The starting design is an 82-residue minibinder that lays two helices against its target, a four helix bundle protein from Thiotrichaceae. The binding effects described here are plausible, but they and the structures behind them are computed, not measured.

Target sequence: MNKKESAPSVPRAVQDCRELLLWMIPHLDKLPRNRRFTLGEKLENRLLIILESLVTAAYAPNKRTFLFLANRDLEVCRHLWRLCYDFRAIPLNSYQHGGKLTSRLFFL

Starting design: NAAARILAMMYALQRAIIEWLLELLEEEDDDDAEEFLREIEYMERTLERGMPEDEEHVAALAAAAGDDDDDDDDDDDDDAEQ

In silico complex, binder last:
């Protein structure tokens, strides 16, 4: 019988979480500085906690506890990401007449 | 766009977690397997409930940000008392 898995397999969720971090952090750096170091940092830290939980689940006997925690934390991350995106968009995309010049933001 | 891609990656991660839990359900001899399954199903329903709302939100923000979604002709708003 072959050993447990074919390779020193990193669970798919761990790989996906790593990729998410790699993609997200550069986008967090586009936030205004005060938001980056408050909201953005909170989101980044939460993702790191998720990564820790997923890695722990790979090695722990009580895996579902850590997977439930990772899922809950990821739900929080989706809300935080939505807020980060709102802060990048709303101030620039408010209804605005003065410039209406960039105008395209104006046609909501 | 980046916001939609990152959101899709988050949903993909949640699905991977749920798949991992389903594998555990099949492998573990758990007295409360039915409860375990119900918890997983709750997670799936919660994920599916949130996905359309997030997609609508991102689409609305992208349209507002002018992500090249029909906001580019700056001539249809000249009536705003400017």
């Amino acid at each position: 019988m072959n050993k447990k898995e074919s390779a020193p397999s990193v669970p798919r969720a761990v790989q996906d979480c790593r990729e998410l971090l790699l993609w997200m952090i550069p986008h967090l750096d586009k936030l205004p500085r005060n938001r980056r170091f408050t909201l953005g940092e909170k989101l980044e830290n939460r993702l790191l906690i998720i990564l820790e939980s997923l890695v722990t689940a790979a090695y722990a006997p009580n895996k579902r506890t850590f997977l439930f925690l990772a899922n809950r934390d990821l739900e929080v991350c989706r809300h935080l990401w939505r807020l980060c995106y709102d802060f990048r968009a709303i101030p620039l995309n408010s209804y605005q007449h003065g410039g209406k010049l960039t105008s395209r933001l104006f046609f909501l | 766009n980046a916001a939609a891609r990152i959101l899709a990656m988050m949903y993909a991660l949640q699905r991977a977690i749920i798949e991992w839990l389903l594998e555990l359900l099949e492998e573990e001899d758990d007295d409360d397997a039915e409860e375990f399954l119900r918890e997983i199903e709750y997670m799936e329903r919660t994920l599916e409930r949130g996905m359309p709302e997030d997609e609508e939100h991102v689409a609305a923000l992208a349209a507002a940000a002018g992500d090249d979604d029909d906001d580019d002709d700056d001539d249809d708003d000249d009536d705003a008392e400017q």

The binder's first helix makes most of the contacts. Its Met10, Leu13 and Ile17 cover a largely nonpolar strip of the target that includes Leu20, Leu74 and Leu67, while its Trp20 lies against the target's Pro11, Ala57 and Ala58. On the second helix, Phe36 and Met43 rest on the target's Phe68, and Asp54 forms salt bridges with the target's Arg78 and Arg82. This design serves as the current lead until another outranks it.

Following M43K and L61E, the complex with the target is predicted to be less stable. Binder residue 43 trades its packing on the target's Phe68 and Asn71 for a salt bridge to Glu75. Binder Glu61 loses the hold that leucine had on the target's Tyr85, Asp86 and Ala89, and the pose shifts. An exposed ion pair is probably poor payment for the lost packing, and neither mutation is kept.

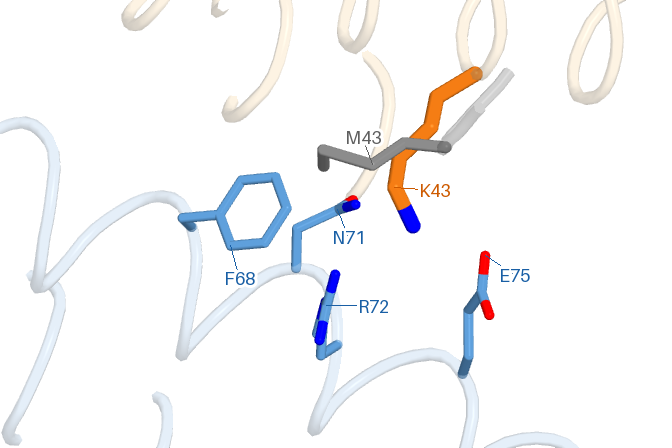
M43K near the target's Phe68, Asn71 and Glu75, with the old side chain gray, the new one orange and target residues blue. Dashes in these pictures mark polar contacts in a single prediction; only those that persist from model to model count as bonds in the text.

Introducing L13H and I17M is expected to lower binding sharply. In the current lead, Leu13 touches the target's Ala13, Asp16, Cys17 and Leu74, and Ile17 touches its Leu54, Leu67, Ala70 and Asn71. The variant cannot be placed reliably, so its contacts are unknown. Burying a polar histidine is one plausible cost, and the pair is dropped.

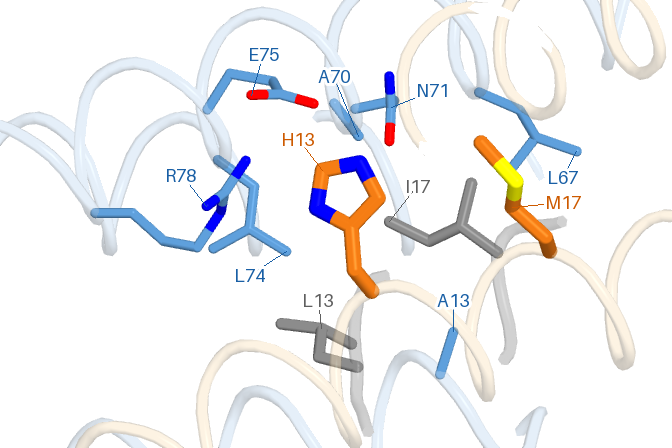
L13H and I17M laid onto the earlier design's pose, near the target's Ala13, Leu67, Ala70 and Leu74.

Relative to the current lead, R5W and D54L barely alter the modelled association. Binder Trp5 lies on the target's Trp23, as arginine did. Leu54 gives up the salt bridges to the target's Arg78 and Arg82, so either these are dispensable here or the tryptophan compensates. The current lead stays.

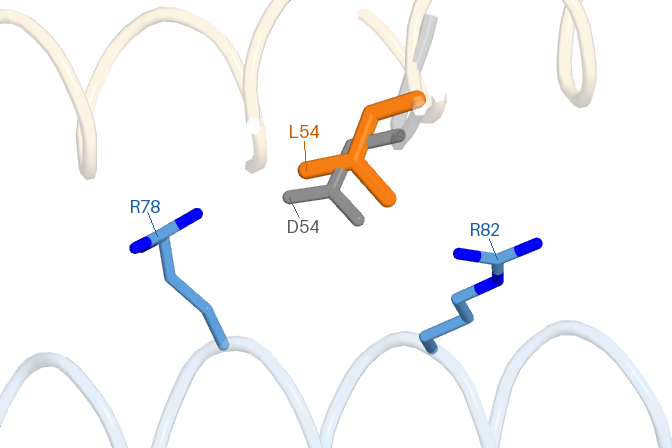
D54L beside the target's Arg78 and Arg82.

With A3P and G50N, the computed complex is more stable, and this design becomes the current lead. Binder Pro3 keeps alanine's backbone hydrogen bond to the target's Trp81 and its packing on Tyr85; proline is often comfortable in a helix's first turn. Where glycine made no lasting contact, binder Asn50 hydrogen-bonds to the target's Glu75 and leans on Arg78. That added contact may explain the gain, although the binder's Gln14 loses its own bond to the same arginine.

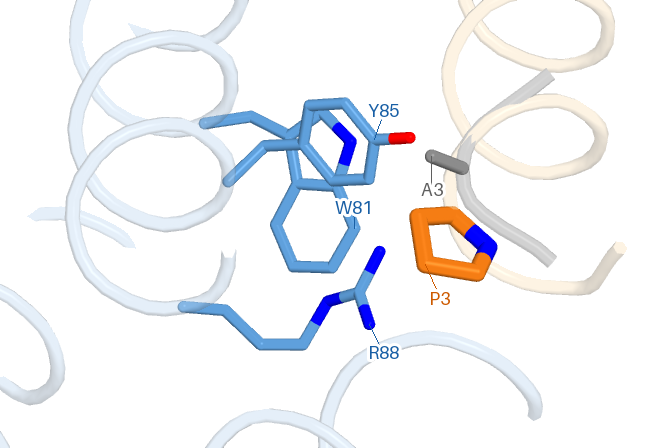
A3P next to the target's Trp81 and Tyr85.

Making L13Y and E28V should, by prediction, lower binding a great deal. Binder Tyr13 leaves the target's Ala13 and reaches Leu20, Ile50 and Leu54, while the neighboring binder residues Ala16 and Ile17 lose contacts. Val28 gives up a salt bridge to the target's Arg64. The tyrosine may be wedging the helix away, a reminder that touching more residues need not mean fitting better. Both are discarded.

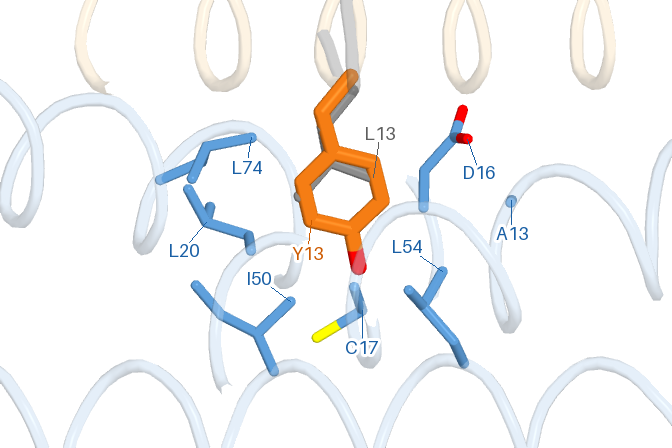
L13Y among the target's Cys17, Leu20, Ile50, Leu54 and Leu74.

Compared with the current lead, L21Y and V58I weaken the predicted association. Binder Tyr21 adds the target's Arg64 to leucine's contacts with Leu67 and Phe68, but the binder's Phe36 comes off Phe68. Ile58 touches the target's Tyr85 just as valine did. Crowding by the new ring is a reasonable suspect, and the design is set aside.

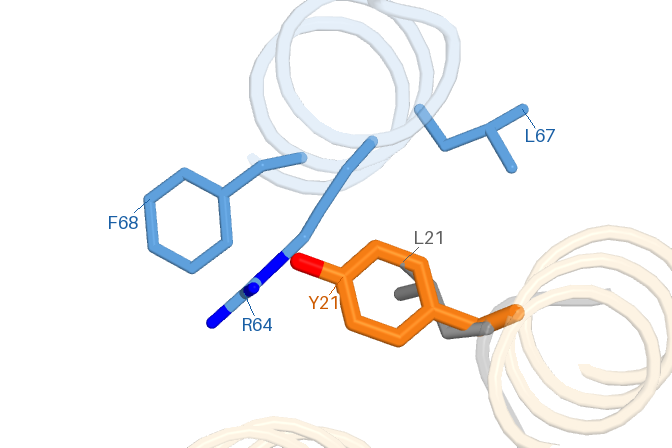
L21Y against the target's Arg64, Leu67 and Phe68.

After Q14M and D71H, the modelled complex is more stable, and both mutations are carried forward. Binder Gln14 hydrogen-bonded to the target's Asn71 and Glu75; methionine instead packs along Glu75 and stays on Leu74. Binder residue 71 sits in a loop, with no steady contact before or after. A flexible nonpolar chain may suit this spot because it covers the target's leucine without having polar groups to strip of water.

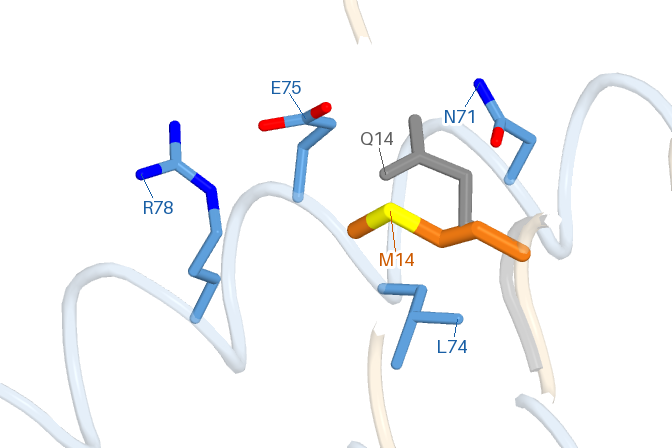
Q14M beside the target's Asn71, Leu74 and Glu75.

Introducing L13I and D74G leaves predicted binding essentially intact. Binder Ile13 exchanges the target's Ala13 for Leu20 while retaining Asp16, Cys17 and Leu74. In the binder's loop, Asp74 only grazed the target's Lys30, so glycine loses little. Position 13 seems to accept another aliphatic side chain of leucine's size, but the current lead is unchanged.

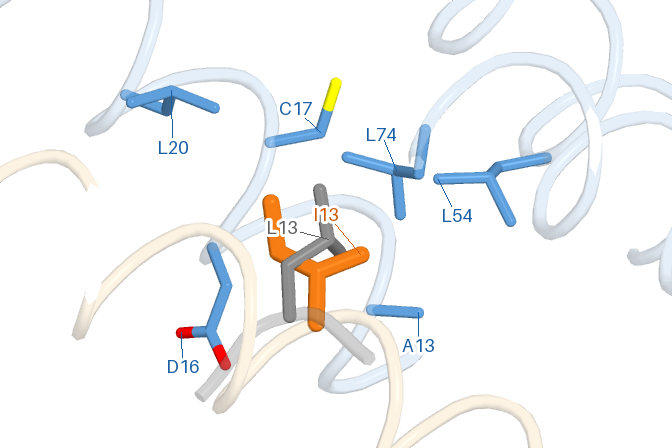
L13I among the target's Asp16, Cys17, Leu20 and Leu74.

Against the current lead, M10I and F36L make little difference to the computed association. Binder Ile10 no longer reaches the target's Cys77 but still meets Leu20, Leu74, Arg78 and Trp81. Leu36 covers the target's Arg64 and Phe68 as phenylalanine did. Both sites appear to tolerate a different hydrophobic shape, though neither mutation is adopted.

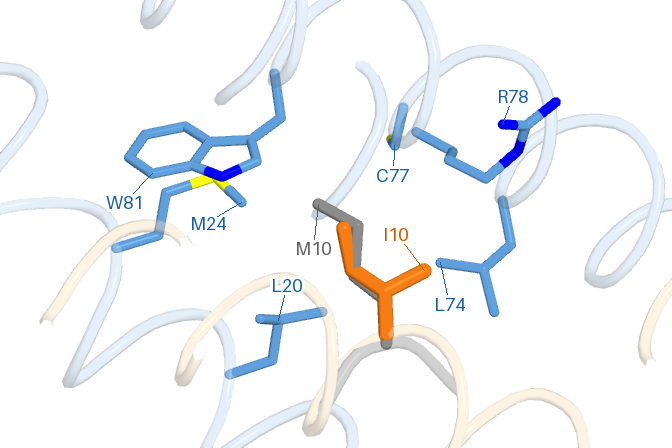
M10I near the target's Leu20, Leu74, Cys77 and Trp81.

Following I6G and E28T, the complex is predicted to be more stable, giving a new current lead. Binder Ile6 packed on the target's Met24, His27 and Trp81, a surface that glycine hardly brushes, and Thr28 drops the salt bridge to the target's Arg64. These losses do not explain a gain. However, the binder's Ala2 moves from the target's His27 to Trp23, its Leu7 meets Trp81 and its Met10 meets Met24, so removing bulk may let the helix settle differently.

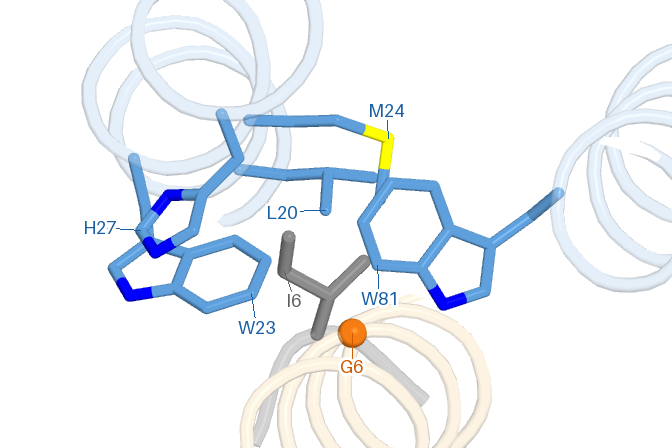
I6G facing the target's Trp23, Met24, His27 and Trp81.

Adding D54G and L61F is expected to lower binding. Binder Gly54 cannot pair with the target's Arg78 and Arg82, and Phe61 fails to keep leucine's contact with the target's Tyr85. The binder's His57 also loses its hydrogen bond to the target's Asp86. Since an earlier design tolerated leucine at 54, lost charge may matter less than a loosening of this whole stretch of helix. The pair is not kept.

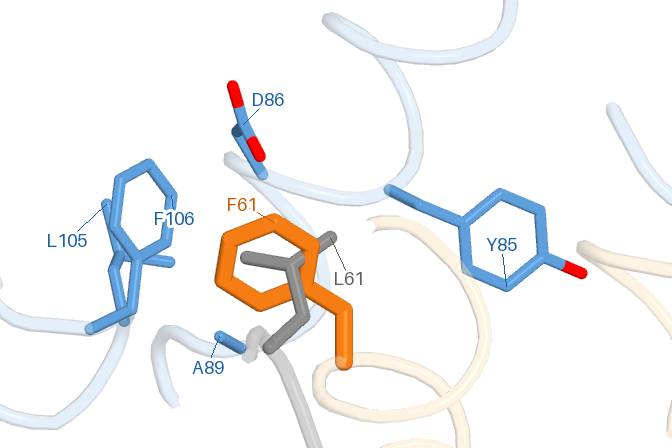
L61F near the target's Tyr85, Asp86 and Ala89.

Relative to the current lead, E39K and D67S leave the modelled association about the same. Binder residue 39 rests on the target's Phe68 with either charge, presumably through the carbon portion of its side chain. Binder residue 67, in the loop, stays clear of the target. Fresh contacts with the target's Arg64, including a salt bridge from binder Asp32, bring no net benefit, so the current lead stands.

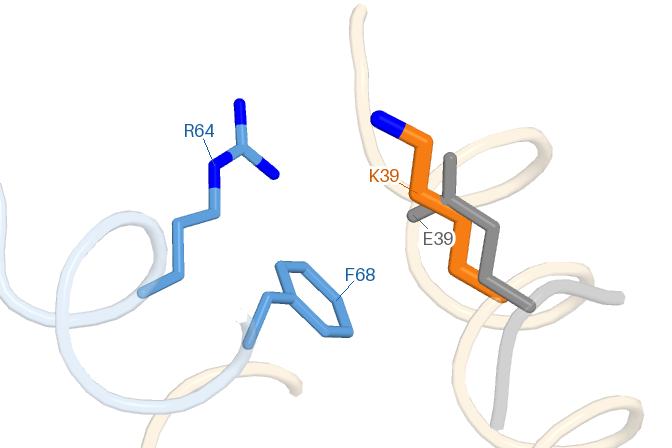
E39K beside the target's Arg64 and Phe68.

With N50R and D54N, the computed complex is less stable. Binder Arg50 still lies on the target's Arg78, but now puts like charges close together. Asn54 replaces the salt bridges to the target's Arg78 and Arg82 with neutral hydrogen bonds. Both mutations make the binder more positive opposite a positive patch, which probably accounts for the loss, and both are dropped.

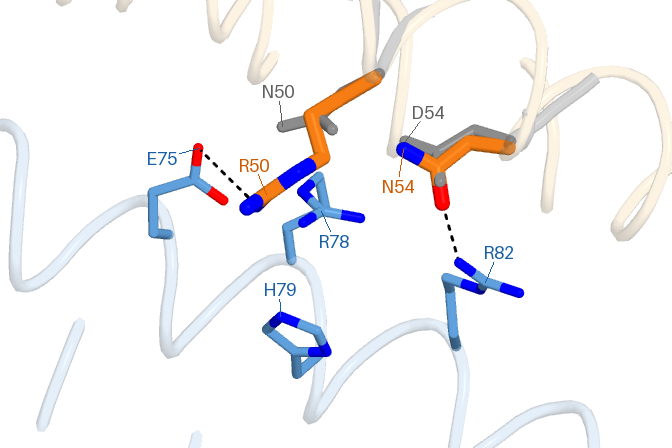
N50R and D54N opposite the target's Glu75, Arg78 and Arg82.

Introducing R5Y and L21Y is predicted to lower binding severely. Binder Tyr5 keeps arginine's contact with the target's Trp23. Tyr21 again adds the target's Arg64, and this time both Phe36 and Glu39 of the binder lose the target's Phe68. Seeing a similar disruption with a different partner mutation strengthens the inference that tyrosine is too bulky at 21. The current lead is retained.

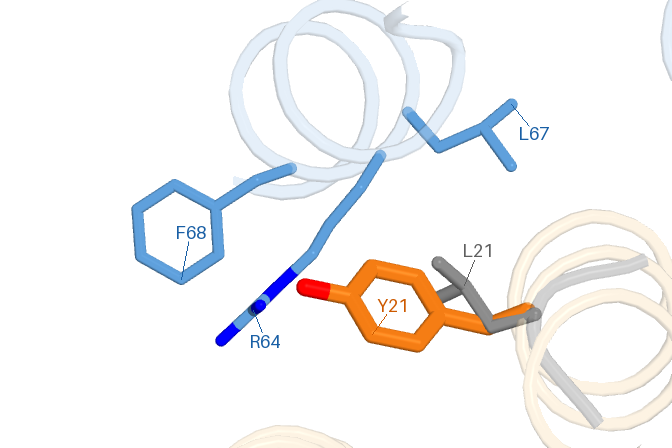
L21Y with the target's Arg64, Leu67 and Phe68.

Compared with the current lead, P3A and L24I scarcely change the predicted association. Binder Ala3 preserves the backbone bond to the target's Trp81 and the packing on Tyr85, while Ile24 touches the target's Lys63 as leucine did. Proline therefore looks nonessential, which hints that Asn50 mattered more when the two arrived together. Pro3 and Leu24 remain in the binder.

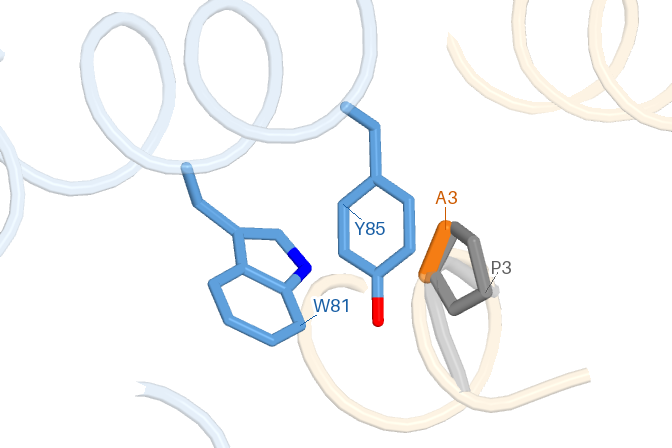
P3A next to the target's Trp81 and Tyr85.

After F36W and M43Q, the modelled complex is less stable. Binder Trp36 keeps the target's Arg64 but loses Phe68, which the binder's Ile40 now touches. Gln43 retains methionine's contacts with the target's Phe68 and Asn71 and adds a hydrogen bond to the latter. An oversized ring and a polar amide may both be poorer cover for a phenylalanine, and neither is carried forward.

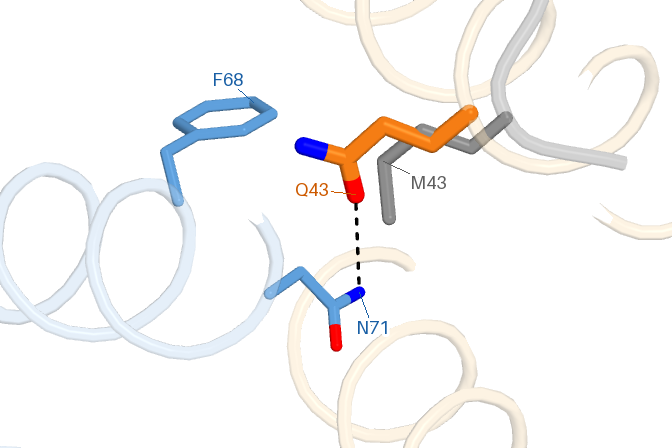
M43Q beside the target's Phe68 and Asn71.

Making F36L and D67Q is expected to leave binding intact. Binder Leu36 once more holds the target's Arg64 and Phe68, and Gln67, like aspartate, has no steady partner. Keeping contact with the target's phenylalanine seems to matter more at 36 than being aromatic. The current lead does not change.

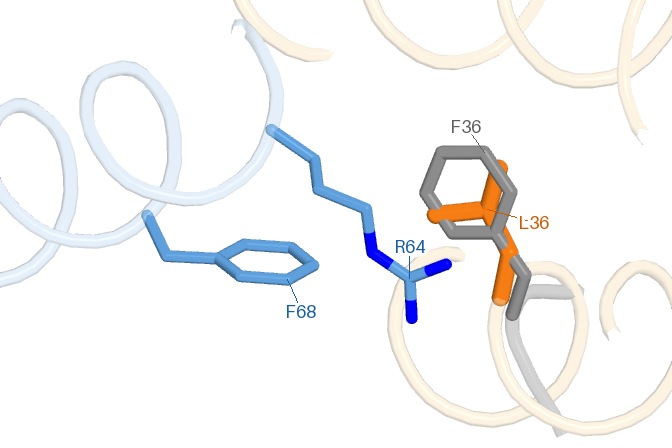
F36L against the target's Arg64 and Phe68.

Relative to the current lead, L13I and H57W strengthen the computed association, and both are kept. Binder Ile13 again swaps the target's Ala13 for Leu20. Binder Trp57 keeps histidine's packing on the target's Arg82 and its hydrogen bond to Asp86, and extends to Tyr85. Because L13I appeared in an earlier design with no gain, tryptophan is the likelier contributor: its indole can donate a hydrogen bond while covering more surface.

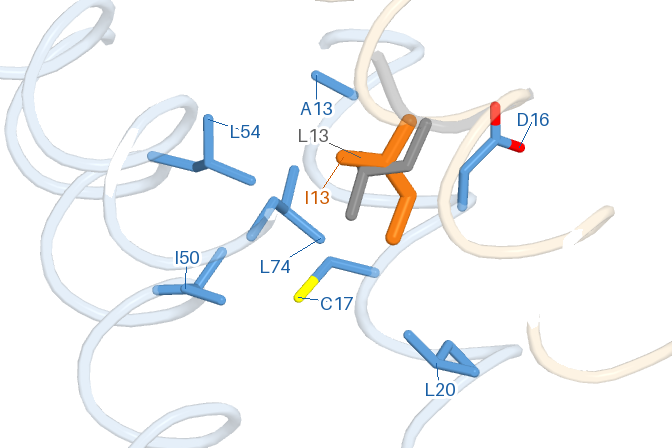
L13I surrounded by the target's Asp16, Cys17, Leu20 and Leu74.

That design is the best overall. It carries A3P, I6G, L13I, Q14M, E28T, G50N, H57W and D71H, has a confidently modelled interface, and is predicted to bind far better than the start.

Final design: NAPARGLAMMYAIMRAIIEWLLELLEETDDDDAEEFLREIEYMERTLERNMPEDEEWVAALAAAAGDDDDHDDDDDDDDAEQ

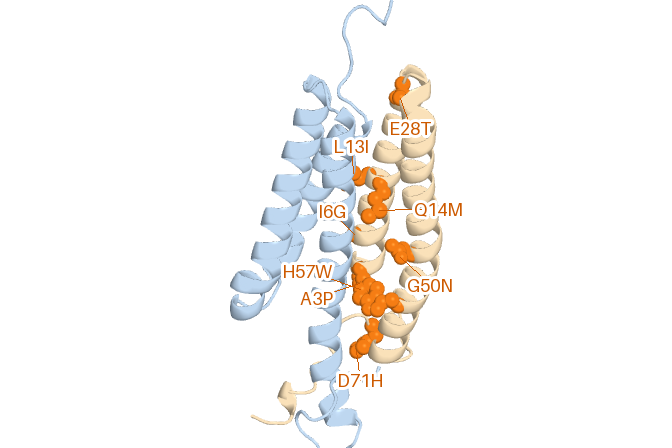
The whole final complex, with the target pale blue, the binder pale orange and side chains that differ from the start as orange spheres.

For this target, the predictions favor a first helix with medium-sized nonpolar side chains at binder positions 10, 13, 14 and 17, covering the strip from the target's Leu20 through Leu74 to Leu67. The binder's Trp20 sits at one end, though it was never varied, and a very small residue at 6 is compatible with the best fit. Around the target's Phe68, they favor leucine at binder position 21, phenylalanine or leucine at 36, and methionine at 43. Toward the target's Arg78, Arg82 and Tyr85, the preferred binder has asparagine at 50, aspartate at 54, tryptophan at 57 and leucine at 61.

They argue against rings at binder position 13, tyrosine at 21, polar replacements at 43, glutamate or phenylalanine at 61, and added positive charge facing the target's Arg78. Since the mutations came in pairs, each of these preferences is an inference, firmest where designs with different partner mutations agree.